Nanobody substitutions against a Pseudomonas DUF1127 protein

The starting design is a nanobody that sits against a helical surface of its target, a DUF1127 domain-containing protein from Pseudomonas. All structures and binding effects here are computed estimates, and none has been tested by experiment.

Target sequence: MNRTTAHQLLLLLRRIRYSDPDRAFAQFMRFTGYVDALQDTGAYEAETLRRLDQLGLNAFAQRRGRNLVGE

Starting nanobody: QVQLVESGGGLVQAGGSLRLSCAASGRTSSIHVIGWFRQAPGKERESVAAIIWRRGYTHYADSVKGRFTISRDNSKNTVYLQMNSLKPEDTAVYYCAAARRLLGLPASDFDYWGQGTQVTVSS

In silico complex, binder last:
């Protein structure tokens, strides 16, 4: 995985975790769209794509954008 | 280039059930997410449920969790919203919408919308 792709994935994951709660699912949709594009390149194993999906799901489950309720 | 047609709306008593259908046609290979939205009179449109097409993940608004189920039929390019334990506050026009895959930045927008189907829940 090149550095540009890795950087973009980290940015998208951070957006899921730290965006406003009203936008968290939209950010998750962006992340999964990026994973679909990576899948379409044929350059990534299924296990790698599953791990990326799990990272997105984890970020979404742990999101903190709810008006700073949990500092 | 994607057309969405909703069906299954109607009048139902509180506690009842309805199943909405969203049939997709056209260039459906570009679809990334299908979602259900609703808009009650005088209110902003809100997300109800979504399914991420190729990955199969689902998401629900807190107000419908445990009562509504989104699903798809791969053979028919059709998405369903099973609505159980309906309440008067579920009364709205329900819309099916589709979002295409986006790379890199930006807003993930729903590009295609159906015309909507009315759901009315009487008390």

Numbering runs sequentially along each chain, without an antibody scheme. The nanobody's CDR1 lies by target Met29 and Thr32, CDR2 stretches from Phe25 and Phe28 to the acidic Asp36, Asp40 and Asp53, and CDR3 reaches Met29, Asp36, Ala37 and Asp40. Each round makes one substitution in the template, the best design so far, and is judged against it.

What does Ile52Ser do in CDR2? Predicted binding is essentially unchanged. Isoleucine rests against target Phe28 and Thr32, whereas the small serine meets Met29 in a shifted pose. Binder Tyr57 and Leu102 gain contacts while His32, Ala50 and His59 lose some, so the changes may cancel. The starting design remains the template.

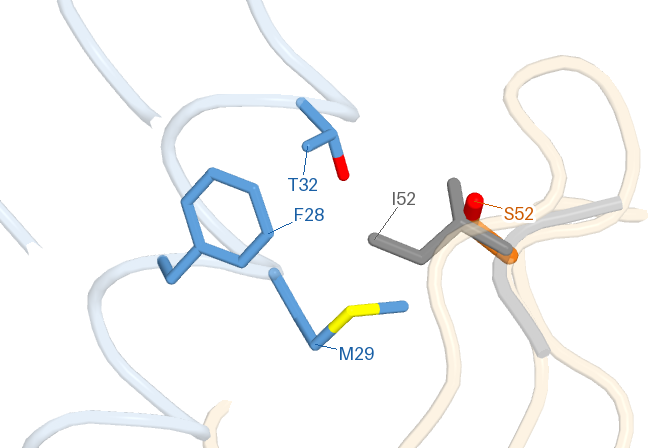
Ile52Ser near target Phe28, Met29 and Thr32, with the old side chain gray, the new one orange and target residues blue, as in all close-ups. Each close-up shows one of several predicted models, with close polar atoms joined by dashes; some don't hold up in repeat predictions, and the text doesn't count them.

How does Arg54Tyr fare in the same loop? The variant is a poorer predicted binder and is dropped. Arginine lies against target Asp36 and forms a salt bridge with Asp40. The tyrosine variant cannot be placed reliably, so its contacts are unknown, but the lost positive charge is a likely cause.

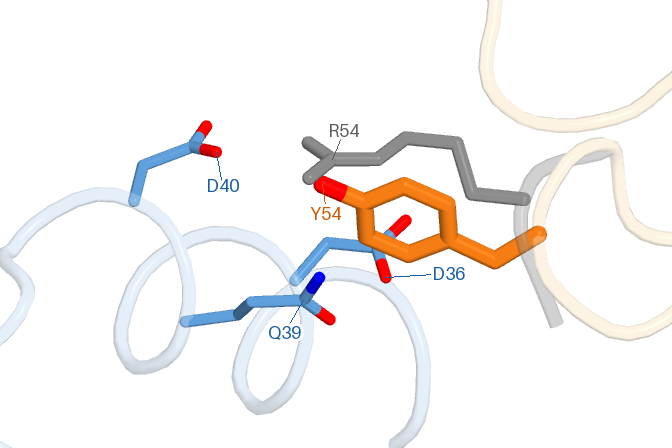
Arg54Tyr, laid onto the template's pose, with target Asp36, Gln39 and Asp40.

And Arg54Leu? Predicted binding is reduced, and the template stays. Leucine offers hydrocarbon surface but cannot pair with target Asp40, and the model again finds no trustworthy arrangement. Similar results for an aromatic and an aliphatic residue suggest that charge matters here.

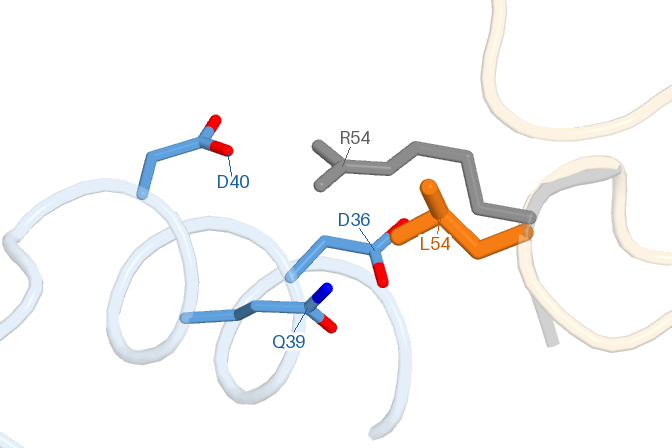
Arg54Leu, laid onto the template's pose, with target Asp36, Gln39 and Asp40.

What happens next door with Arg55Tyr? This substitution is predicted to destabilize the complex and is not kept. Arg55 touches target Val35, makes salt bridges to Asp36 and Asp53, and hydrogen-bonds to Gln39. Tyrosine cannot reproduce that network, which may contribute, though the variant's position is too uncertain to tell.

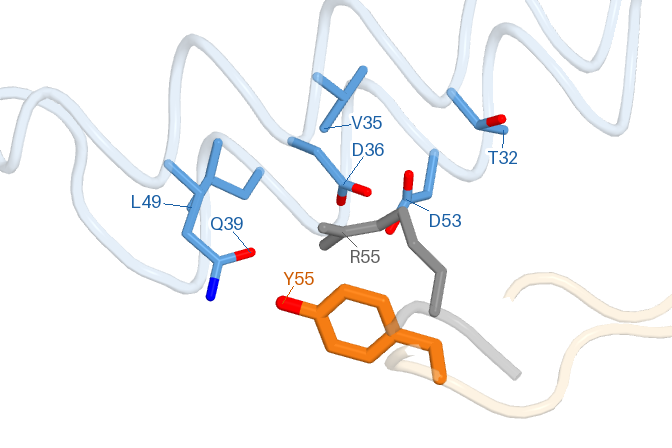
Arg55Tyr, laid onto the template's pose, with target Thr32, Val35, Asp36, Gln39, Leu49 and Asp53.

What is the effect of Arg101Ile in CDR3? It is predicted to be neutral, leaving the template as it is. Arginine touches target Asp36 and pairs with Asp40, while isoleucine makes no lasting contact, and binder Leu103 also leaves target Ala37. This salt bridge seems dispensable, perhaps because Arg54 already engages Asp40.

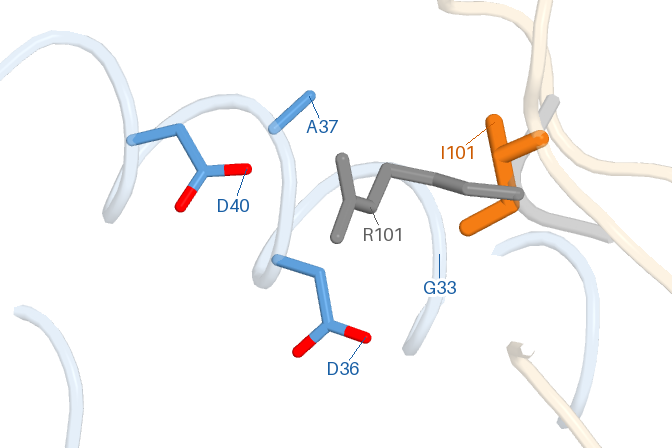
Arg101Ile with target Gly33, Asp36, Ala37 and Asp40.

How does Leu103Trp compare, further along CDR3? Predicted binding stays about the same, and the substitution is not adopted. Leucine touches only target Ala37, so there may be little to lose. The placement of the tryptophan variant is doubtful, however, and reveals nothing dependable about the larger ring.

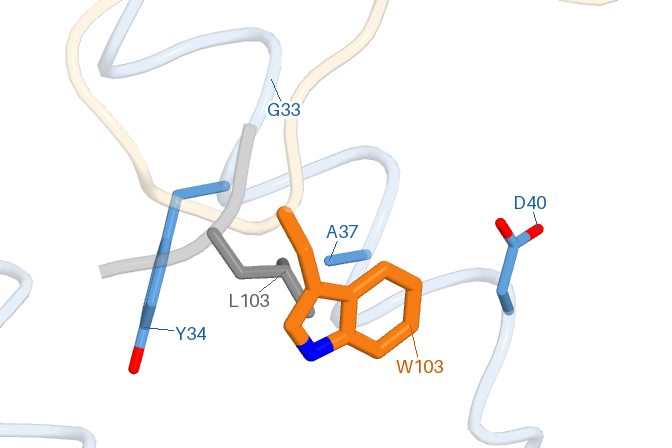
Leu103Trp with target Gly33, Tyr34, Ala37 and Asp40.

Back in CDR2, what comes of Ile52Lys? It is predicted to be deleterious and is set aside. A long, charged side chain replaces the compact one beside target Phe28 and Thr32, and no convincing binding mode emerges. Lysine may be too long or too costly to bury there.

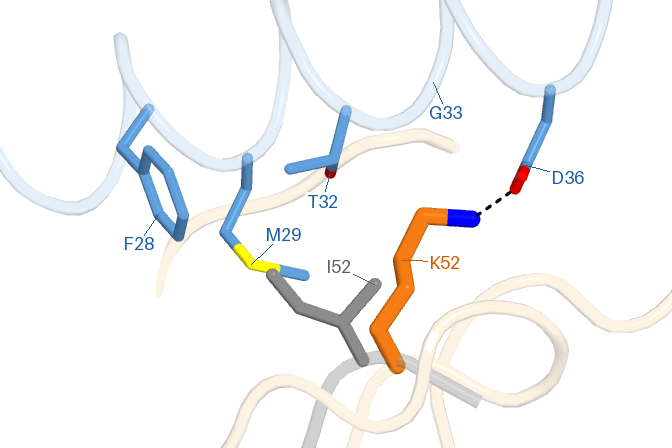
Ile52Lys with target Phe28, Met29, Thr32, Gly33 and Asp36.

And Ile52Thr? The modelled interface holds about level, so isoleucine stays. Threonine, also branched close to the backbone, keeps the contact with target Thr32 but loses Phe28. Binder Arg54 gains a hydrogen bond to the backbone of target Asp36, while His32 loses one to Gly33. As with serine, a smaller side chain appears tolerable.

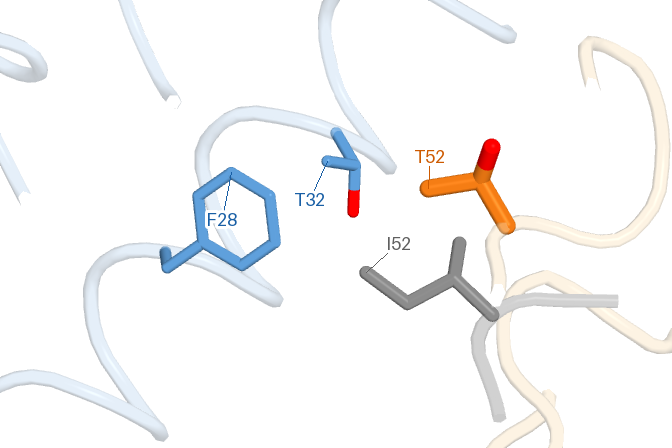
Ile52Thr with target Phe28 and Thr32.

What does Arg55Phe do? Predicted binding is roughly unchanged, and the template is retained. Arginine's salt bridges and hydrogen bond give way to a ring lying against target Thr32 and Asp53. The pose shifts, and binder Arg54 switches from Asp40 to Asp53 and bonds to the Thr32 backbone, possibly compensating. Binder Lys65 also nears the like-charged target Arg64. The contacts do not explain why tyrosine fares worse.

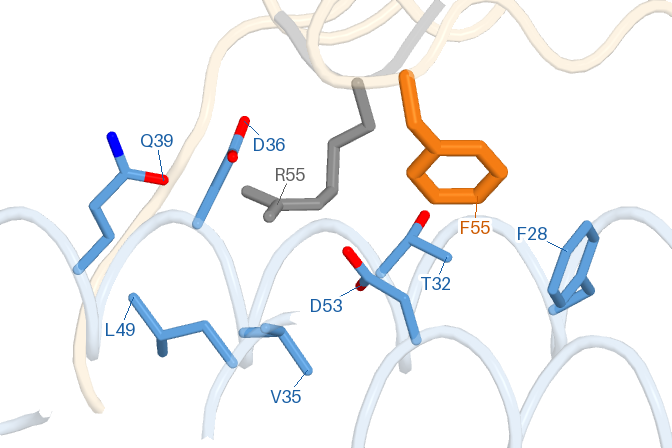
Arg55Phe with target Phe28, Thr32, Val35, Asp36, Gln39, Leu49 and Asp53.

What follows from Leu102Pro in CDR3? The modelled interface improves greatly, and this variant becomes the template. Leucine has no persistent target contact, whereas proline nestles against Met29 and Arg30. The pose shifts, bringing binder Leu105 onto target Phe25 and Met29. The Arg101 salt bridge to Asp40 is lost, as are the contacts of binder Ala50 with Phe25 and His59 with Phe60. Proline restricts the backbone and may hold the loop in a shape that covers this hydrophobic patch.

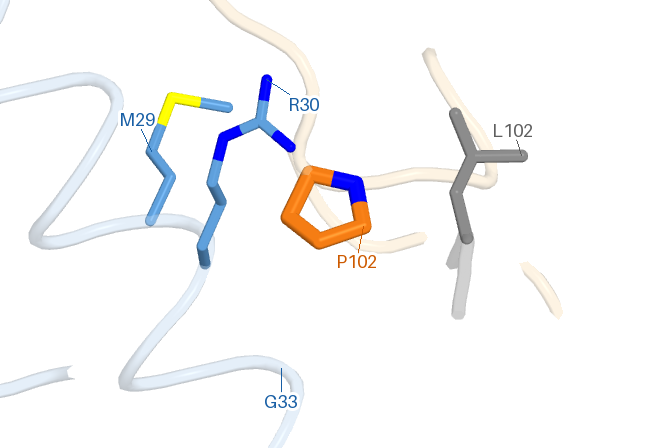
Leu102Pro, with the old binder laid onto the new pose, beside target Met29, Arg30 and Gly33.

How does Arg54Leu behave in this new template? Predicted binding is sharply reduced, so arginine is kept. Arg54 now forms salt bridges with both target Asp36 and Asp40, and without it the complex cannot be modelled with confidence. The penalty may be larger now because Arg101 no longer pairs with Asp40.

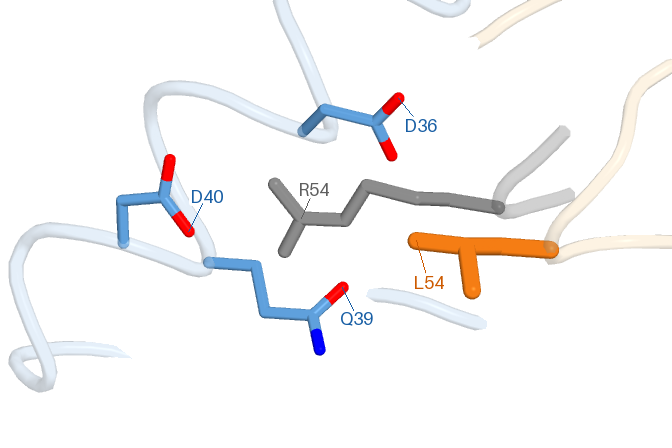
Arg54Leu with target Asp36, Gln39 and Asp40.

What about Tyr57Phe in CDR2? The variant is a better predicted binder and takes over as the template, with Pro102 retained. Removing the hydroxyl costs a hydrogen bond to target Asp53, but the ring still meets Phe28, Asp53 and Leu57 and adds Thr32. Binder Ile52 loses a contact with Phe25. This largely nonpolar site seems to value the ring's fit above the hydrogen bond.

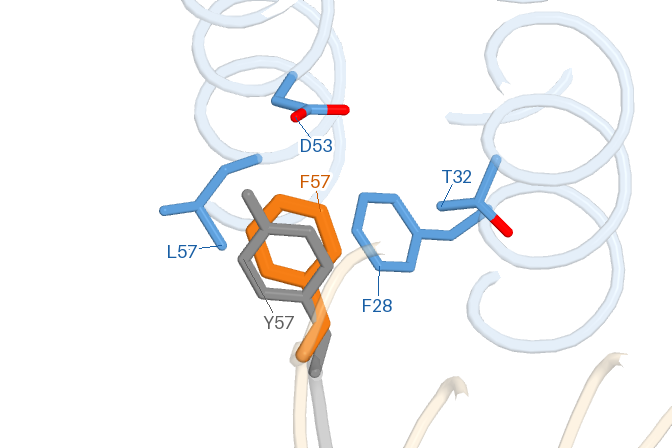
Tyr57Phe with target Phe28, Thr32, Asp53 and Leu57.

What does the isomer swap Ile52Leu do? Predicted binding is reduced, and the substitution is discarded. Both side chains touch target Phe28 and Thr32, so the contacts do not explain the result. Leucine carries its branch further from the backbone and, like lysine, may take up space that serine and threonine leave free.

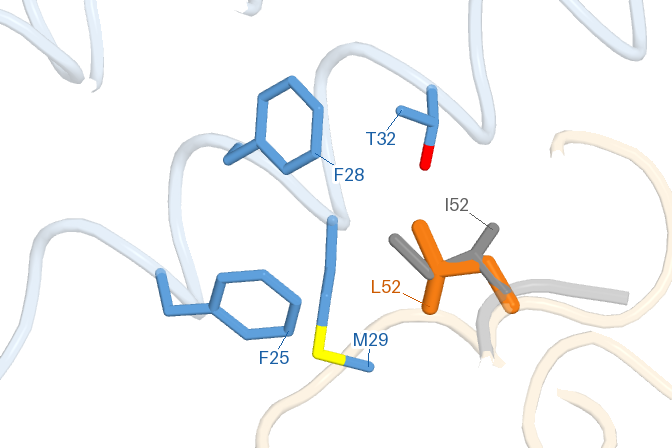
Ile52Leu with target Phe25, Phe28, Met29 and Thr32.

How does Phe57Val fare? The modelled interface deteriorates markedly, and phenylalanine stays. Valine keeps target Asp53 and Leu57 and adds Gln54, but loses Phe28 and Thr32. In the shifted pose, binder Ile52 leaves Phe28, Pro102 leaves Arg30, and Arg55 moves from Thr32 to Val35 and Asp53. Valine is probably too short to span the site as either aromatic ring does.

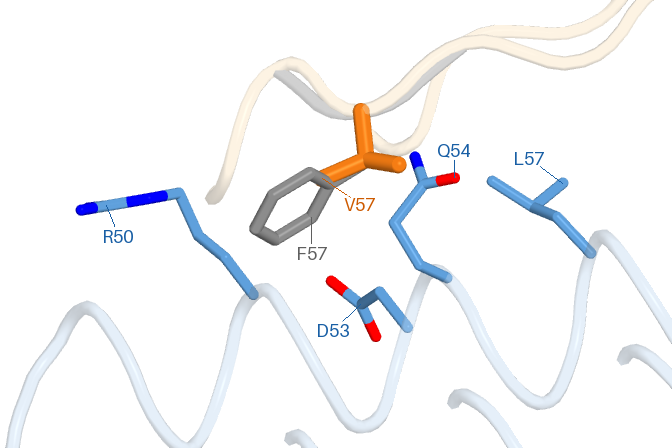
Phe57Val, with the old binder laid onto the new pose, beside target Arg50, Asp53, Gln54 and Leu57.

What is the result of Val33Tyr in CDR1? It is predicted to destabilize the complex strongly and is not carried forward. Valine rests on target Met29, which binder His32, Pro102 and Leu105 also surround. The variant has no dependable pose, and a plausible reading is that tyrosine overfills this corner.

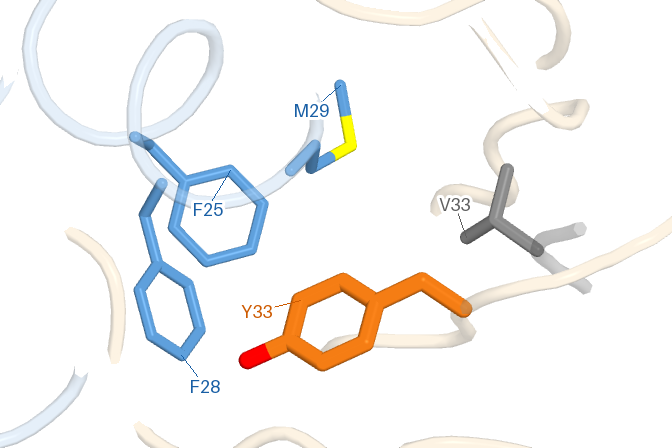
Val33Tyr with target Phe25, Phe28 and Met29.

What does Leu103Arg bring to CDR3? It is predicted to be neutral, and the template stands. Both leucine and arginine only graze target Ala26 and Met29. Together with the tryptophan result, this suggests a peripheral position that is indifferent to side-chain chemistry.

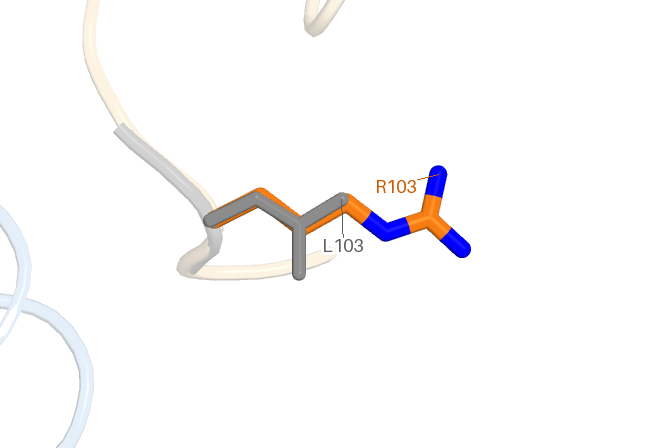
Leu103Arg, with no target residue near enough to be drawn.

How does His32Leu turn out in CDR1? The variant is a far poorer predicted binder, so histidine remains. His32 lies against target Met29 and hydrogen-bonds to its backbone and to Thr32. Leucine cannot make those bonds and holds no stable contact. Binder Ile52 moves from Thr32 to Met29, Leu105 leaves Met29, and Arg55 gains a contact with Asp36. The histidine's bonds probably help position the neighboring loops.

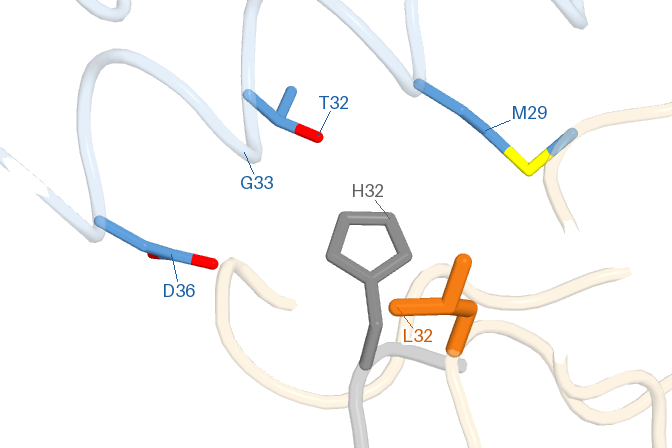
His32Leu with target Met29, Thr32, Gly33 and Asp36.

What happens with Arg55Ser in CDR2? Predicted binding is greatly reduced, and the substitution is rejected. In this template, arginine touches target Thr32, pairs with Asp36 and Asp53, and hydrogen-bonds to Gln39. The serine variant's placement is unresolved. Serine has neither arginine's charge nor the bulk that may have helped phenylalanine in the starting design.

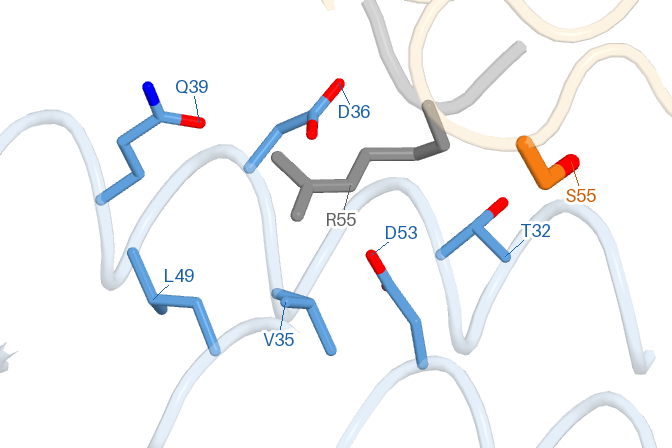
Arg55Ser with target Thr32, Val35, Asp36, Gln39, Leu49 and Asp53.

The best design overall carries Leu102Pro and Tyr57Phe. It is a far better predicted binder than the starting design, and its interface is modelled with confidence.

Final nanobody: QVQLVESGGGLVQAGGSLRLSCAASGRTSSIHVIGWFRQAPGKERESVAAIIWRRGFTHYADSVKGRFTISRDNSKNTVYLQMNSLKPEDTAVYYCAAARRPLGLPASDFDYWGQGTQVTVSS

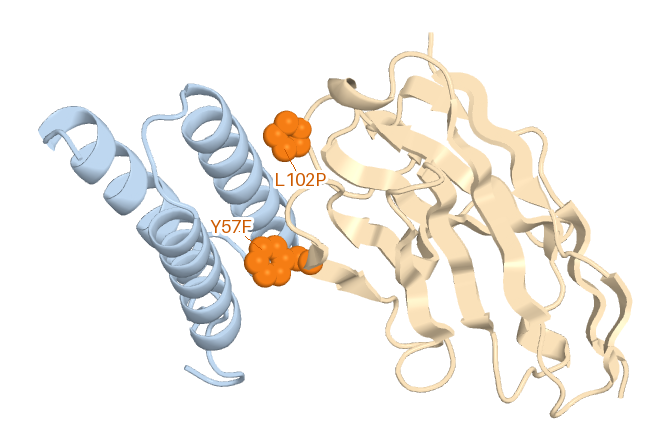
The whole final complex, with the target pale blue, the binder pale orange and the side chains that differ from the start as orange spheres.

What does this target want from a binder? The predictions favor close nonpolar coverage of target Phe25, Phe28, Met29 and Leu57. On the binder, that means proline at 102, which brings in Leu105, a compact valine at 33, and an aromatic ring at 57, preferably phenylalanine. Position 52 suits isoleucine and, in the starting design, tolerates serine or threonine. For the polar contacts, the predictions favor His32 bonding to target Thr32 and the Met29 backbone, with Arg54 and Arg55 facing Asp36, Asp40 and Asp53.

The models disfavor uncharged replacements at binder position 54, leucine at 32, tyrosine at 33, lysine or leucine at 52, and valine at 57. At 55, tyrosine and serine are predicted to be deleterious, while phenylalanine only breaks even. Positions 101 and 103 appear permissive, with no predicted gain from the substitutions tried there.